User: A tyrosine sits on a helix beside an exposed strand of my target, a bacterial acyl-CoA thioester hydrolase. How does my minibinder meet it?

Target: MTALRDLPVPTRDRFPHRRPMPTRWQDNDHYGHVNNVVYYAWFDTTVNGYLLDHAGVDTRELAAVGLVVETGCRYLHPVSFPQHLEIGLGVERLGDTSITYRLAVFADGRDEAVALGRFTHVYVEQSSGRPAPVPTVVRNTVTPLLLG

Starting binder: GEFYLRFLLARPDGEGPEEETEEEKEEKKEVVKEVGAQQYLDAAMLTLERIARVSKEWAIKSLEYALSFVEPEERERLKKEGLRRLQ

Expert: That is target Tyr40. The binder's strand lies against it while pairing with the target's strand, and binder helices cover the surface nearby. All structures and outcomes here are computed, with nothing measured in a lab. Each design is built on, and compared with, the best so far: the reference.

User: Binder Glu2 salt-bridges target Arg74, Ala10 grazes target Val69, and Val35 touches target Val37. What is the predicted binding consequence of p.Glu2Asp + p.Ala10Lys + p.Val35Ala?

Expert: None. Asp2 keeps the salt bridge, Ala35 still meets Val37, and Lys10 finds no lasting partner. The reference stands.

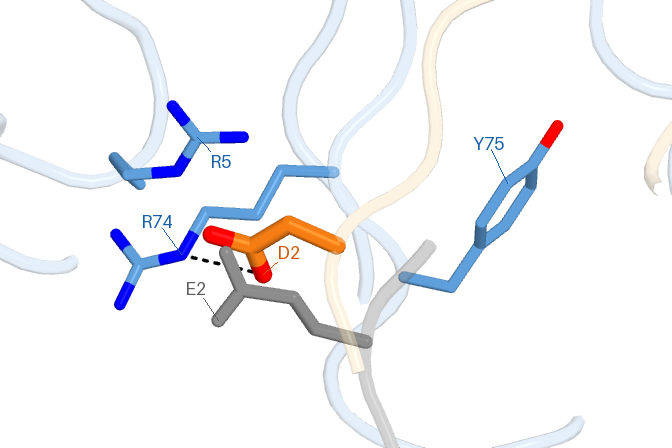
Replacement p.Glu2Asp, old side chain gray and new orange, with target Arg74 and Tyr75 in blue. Throughout, dashed lines are the polar contacts of just the one model drawn; the text counts only contacts that most of the models share.

User: Arg6, on the binder's strand, salt-bridges target Glu70. Is binding diminished by p.Arg6Phe?

Expert: No, it is predicted to be enhanced, and this becomes the reference. Phe6 only brushes target Thr71, but binder Leu46 now meets target Tyr40, and binder Thr47 hydrogen-bonds to target Val68's backbone. The benefit may come from better overall seating.

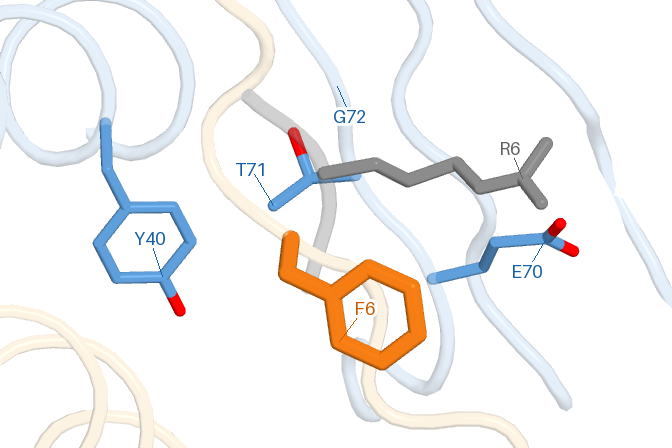
Replacement p.Arg6Phe beside target Tyr40, Glu70 and Thr71.

User: Arg50, on the binder's second helix, salt-bridges target Asp44. Should I worry about p.Arg50Met?

Expert: Yes, binding is predicted to worsen. Met50 hardly reaches target Tyr40, and losing the charge pair probably explains the cost.

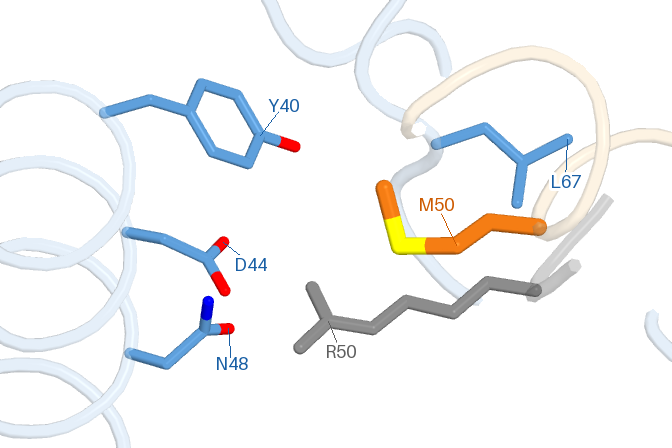
Replacement p.Arg50Met with target Tyr40 and Asp44.

User: Binder Phe7 rests on target Thr71, Ala43 grazes target Val37, and Val54 meets target Gln126 and Gly129. Do we lose affinity with p.Phe7Asn + p.Ala43Leu + p.Val54Asn?

Expert: Yes, predicted affinity falls sharply. The binder cannot be placed reliably, so its new contacts are unknown. Making nonpolar contact residues polar may hurt, but no single replacement can be blamed.

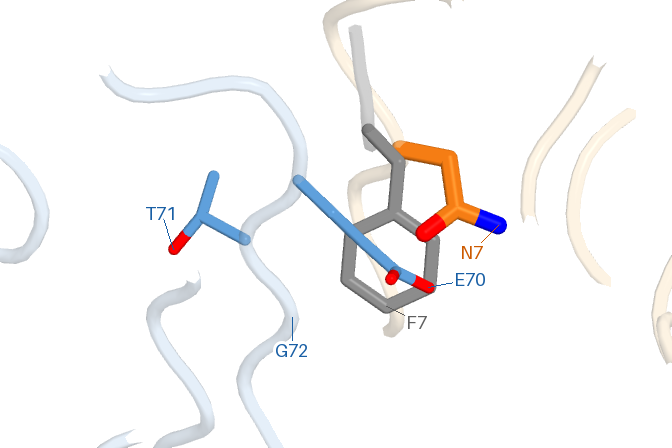
Replacement p.Phe7Asn near target Glu70, Thr71 and Gly72.

User: Leu46, on the binder's second helix, leans on target Tyr40. Is p.Leu46Trp likely to strengthen binding?

Expert: No, it is expected to weaken it. Trp46 lies against target Asp44 instead, perhaps because its ring is too bulky for leucine's place.

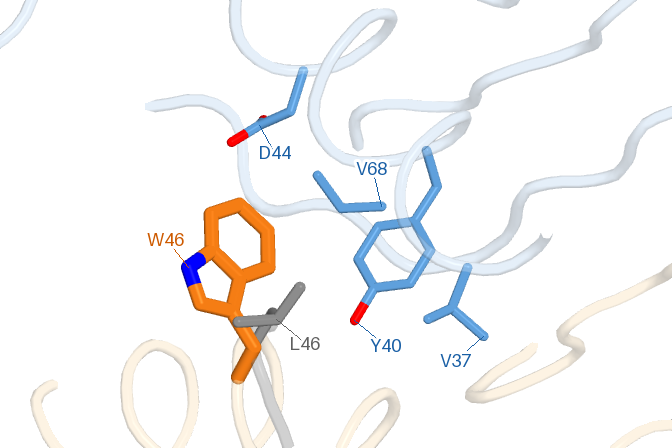
Replacement p.Leu46Trp with target Tyr40 and Asp44.

User: Binder Phe7 touches target Thr71, Arg11 skims target Val69 and Val122, and Ala43 skims target Val37. Would p.Phe7Asn + p.Arg11Ile + p.Ala43Tyr be preferred over the reference?

Expert: No, the reference is predicted to bind far better. Asn7 hydrogen-bonds to Thr71, Ile11 contacts Val69 and Val122, and Tyr43 meets target Val37 and Tyr40, while binder Thr47 loses its hydrogen bond. Both designs with Asn7 fare badly, which casts suspicion on it without isolating it.

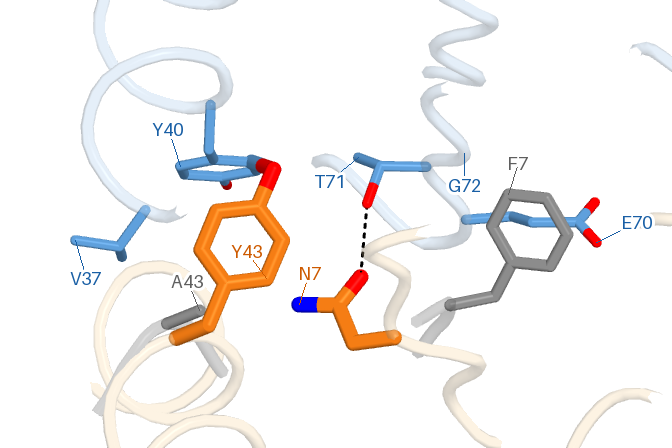
Replacements p.Phe7Asn + p.Ala43Tyr with target Val37, Tyr40 and Thr71.

User: In the reference, binder loop residue Glu2 only brushes target Arg74 and Tyr75. What is predicted for binding with p.Glu2Asp alone?

Expert: Improvement. Asp2 lies against Arg74 and forms a salt bridge, so the shorter acid may position its charge better. Its earlier, neutral appearance involved other replacements and a different reference. This design is carried forward.

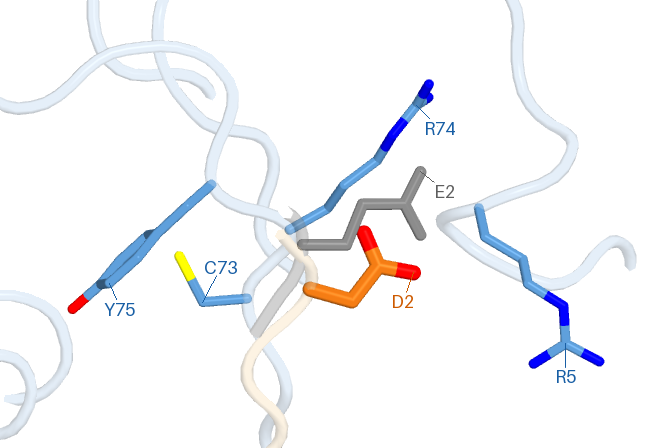
Replacement p.Glu2Asp beside target Arg74 and Tyr75.

User: Binder Leu5 lightly touches target Tyr40 and Thr71, Arg11 contacts target Val122 and Pro131, and Thr21 has no steady target partner. Does p.Leu5Met + p.Arg11Leu + p.Thr21Ser diminish binding?

Expert: Yes, modelled binding is greatly diminished. Met5 only skims the target strand, Leu11 keeps Val122 but not Pro131, and binder Thr47's hydrogen bond moves from target Val68 to Tyr40. The individual effects cannot be separated.

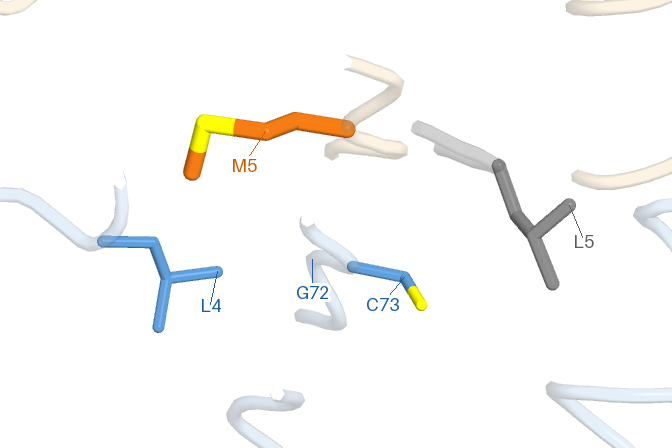
Replacement p.Leu5Met near target Leu4, Gly72 and Cys73.

User: Leu9, just past the binder's strand, grazes target Val69. Is p.Leu9Phe cause for concern?

Expert: Yes, binding is predicted to worsen greatly. Phe9 gains packing and a backbone hydrogen bond with Val69, yet binder Thr47 loses its bond to target Val68. The larger ring may shift how the second helix sits.

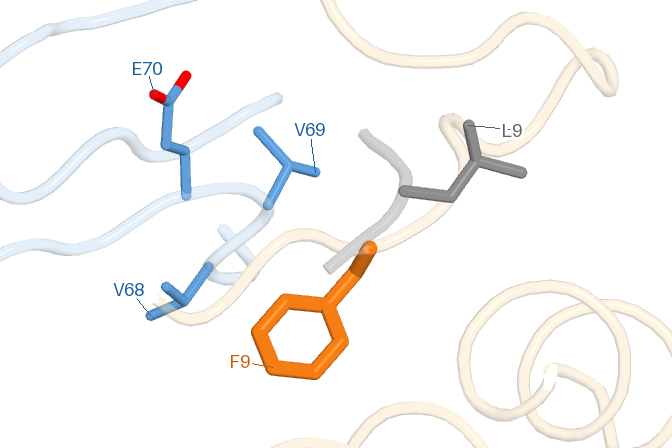
Replacement p.Leu9Phe with target Val68, Val69 and Glu70.

User: Along the binder's strand, Tyr4 contacts target Leu4 and Gly72, Phe6 now contacts target Glu70 and Thr71, and Leu8 brushes target Val69. If we make p.Tyr4Trp + p.Phe6Met + p.Leu8Thr, do we lose affinity?

Expert: No, we gain predicted affinity, and this becomes the reference. Trp4 settles against target Asn36 and Tyr75 and pairs with target Cys73's backbone. Met6 makes little contact, and Thr8 hydrogen-bonds to Glu70. Both the broader ring and a hydroxyl beside the acid could contribute.

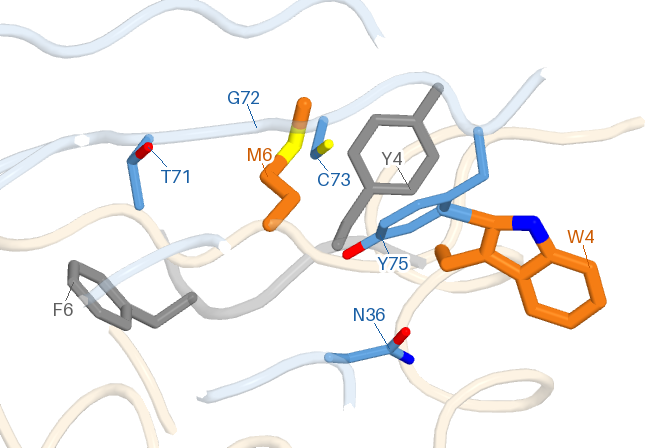
Replacements p.Tyr4Trp + p.Phe6Met with target Asn36, Thr71 and Tyr75.

User: Binder Leu5 skims target Asn36, Thr71 and Gly72. Is p.Leu5Met alone likely to strengthen binding?

Expert: No, weaker binding is predicted. Met5 gains contact with target Tyr40 and a backbone hydrogen bond with target Cys73, so the contacts don't explain the decline.

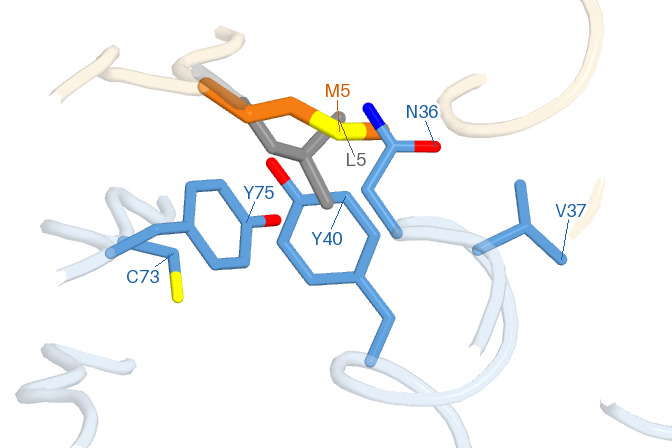
Replacement p.Leu5Met beside target Tyr40 and Cys73.

User: Ile51, on the binder's second helix, rests on target Leu67. Would p.Ile51Leu be preferred for engaging the target?

Expert: No, the reference is expected to bind far better. Leu51 still touches Leu67, but binder Phe7 loses target Val69 and Glu70, and binder Pro12 loses target Val124. Isoleucine's branching near the backbone may support the surrounding fit.

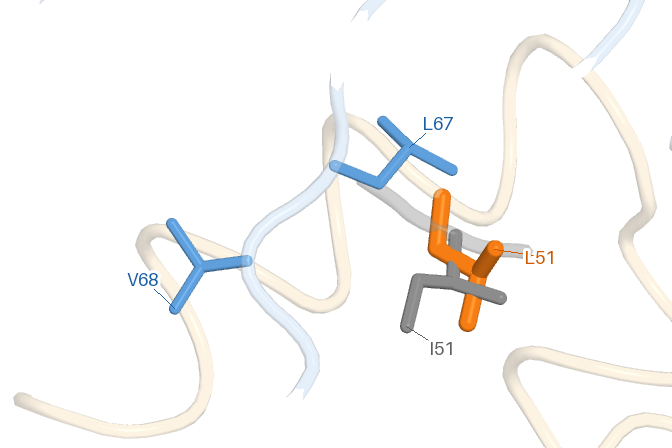
Replacement p.Ile51Leu with target Leu67 and Val68.

User: Binder Met6 grazes target Thr71 and Gly72. Give a verdict on the predicted effect of p.Met6Phe on binding.

Expert: None. Phe6 reaches widely, including to target Tyr39, Tyr40 and Phe43, without evident benefit, so Met6 stays. This suggests that the earlier gain comes from Trp4, Thr8 or both.

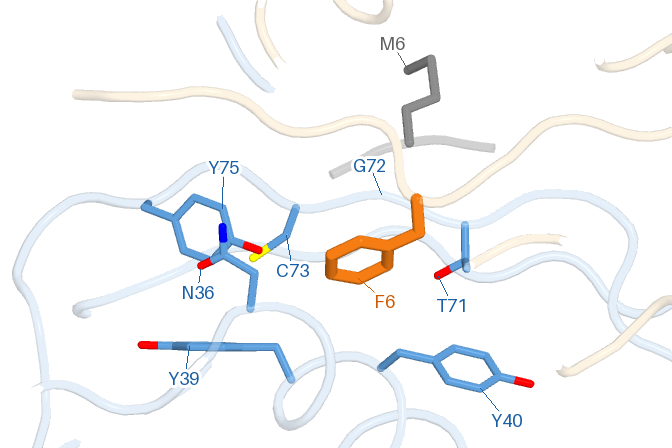
Replacement p.Met6Phe among target Tyr39, Tyr40 and Thr71.

User: Binder Trp4 meets target Asn36 and Tyr75, Leu5 skims the target strand, and Phe7 covers target Tyr40 and Val68 through Thr71. Is binding diminished by p.Trp4Asp + p.Leu5Val + p.Phe7His?

Expert: Yes, severely in the prediction. Asp4 and His7 keep their backbone hydrogen bonds, but Trp4's packing vanishes, His7 rests only on Thr71, and Val5 hardly touches it. Strand pairing seems insufficient without large nonpolar side chains.

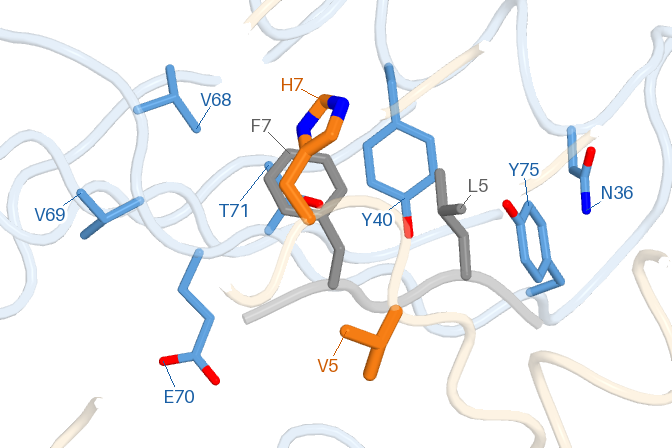
Replacements p.Leu5Val + p.Phe7His near target Asn36, Tyr40 and Thr71.

User: Val54, on the binder's second helix, touches target loop residues Gln126 and Gly129. Should p.Val54Phe worry me?

Expert: Yes, computed binding worsens. Phe54 reaches target Val65, Leu67 and Gln126, while binder Ile51 loses Leu67. The ring may crowd out its neighbour.

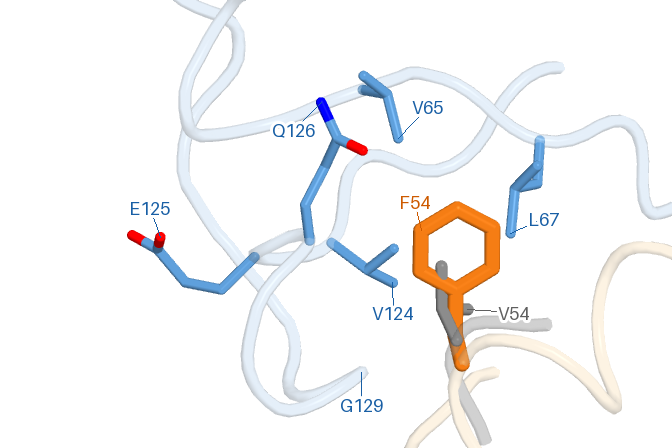
Replacement p.Val54Phe with target Val65, Leu67 and Gln126.

User: Binder Thr8 hydrogen-bonds to target Glu70. Do we lose affinity with p.Thr8Lys?

Expert: Yes, predicted affinity falls steeply. Lys8 touches Glu70 without a hydrogen bond or salt bridge, and binder Lys28 loses its own salt bridge to that acid. The added positive charge may disrupt an existing polar arrangement.

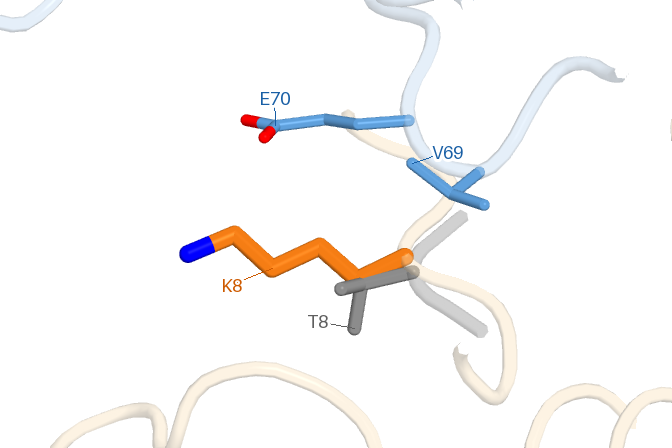
Replacement p.Thr8Lys beside target Val69 and Glu70.

User: Which design is best overall?

Expert: The one carrying p.Glu2Asp + p.Tyr4Trp + p.Arg6Met + p.Leu8Thr. It is predicted to bind far better than the start, with a confidently modelled interface.

Final binder: GDFWLMFTLARPDGEGPEEETEEEKEEKKEVVKEVGAQQYLDAAMLTLERIARVSKEWAIKSLEYALSFVEPEERERLKKEGLRRLQ

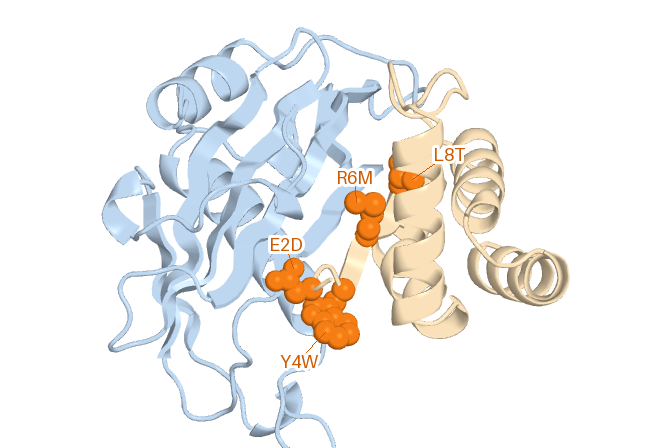
The final complex, target pale blue and binder pale orange, with side chains that differ from the start as orange spheres.

User: What does this target want from a binder?

Expert: The predictions favor a binder strand paired along target Val69 to Tyr75. In and around it, they favor a short acid at position 2 near target Arg74, and a small hydrogen-bonding residue at 8 for target Glu70. Large aromatics appear to suit position 4, by target Tyr75, and position 7, by target Tyr40, though that evidence comes from combined replacements. Position 6 accepts methionine or phenylalanine.

On the binder's second helix, they favor Leu46 against target Tyr40, Arg50 paired with target Asp44, Ile51 on target Leu67, and compact Val54 by the target loop. Binder Thr47's hydrogen bond to target Val68 looks worth keeping, since several poorer designs lose it.

They disfavor bulky rings at binder positions 9, 46 and 54, methionine at 5, lysine at 8, leucine at 51, and removing the charge at 50. Extra contacts alone are a poor guide to predicted binding here, especially when they displace existing ones.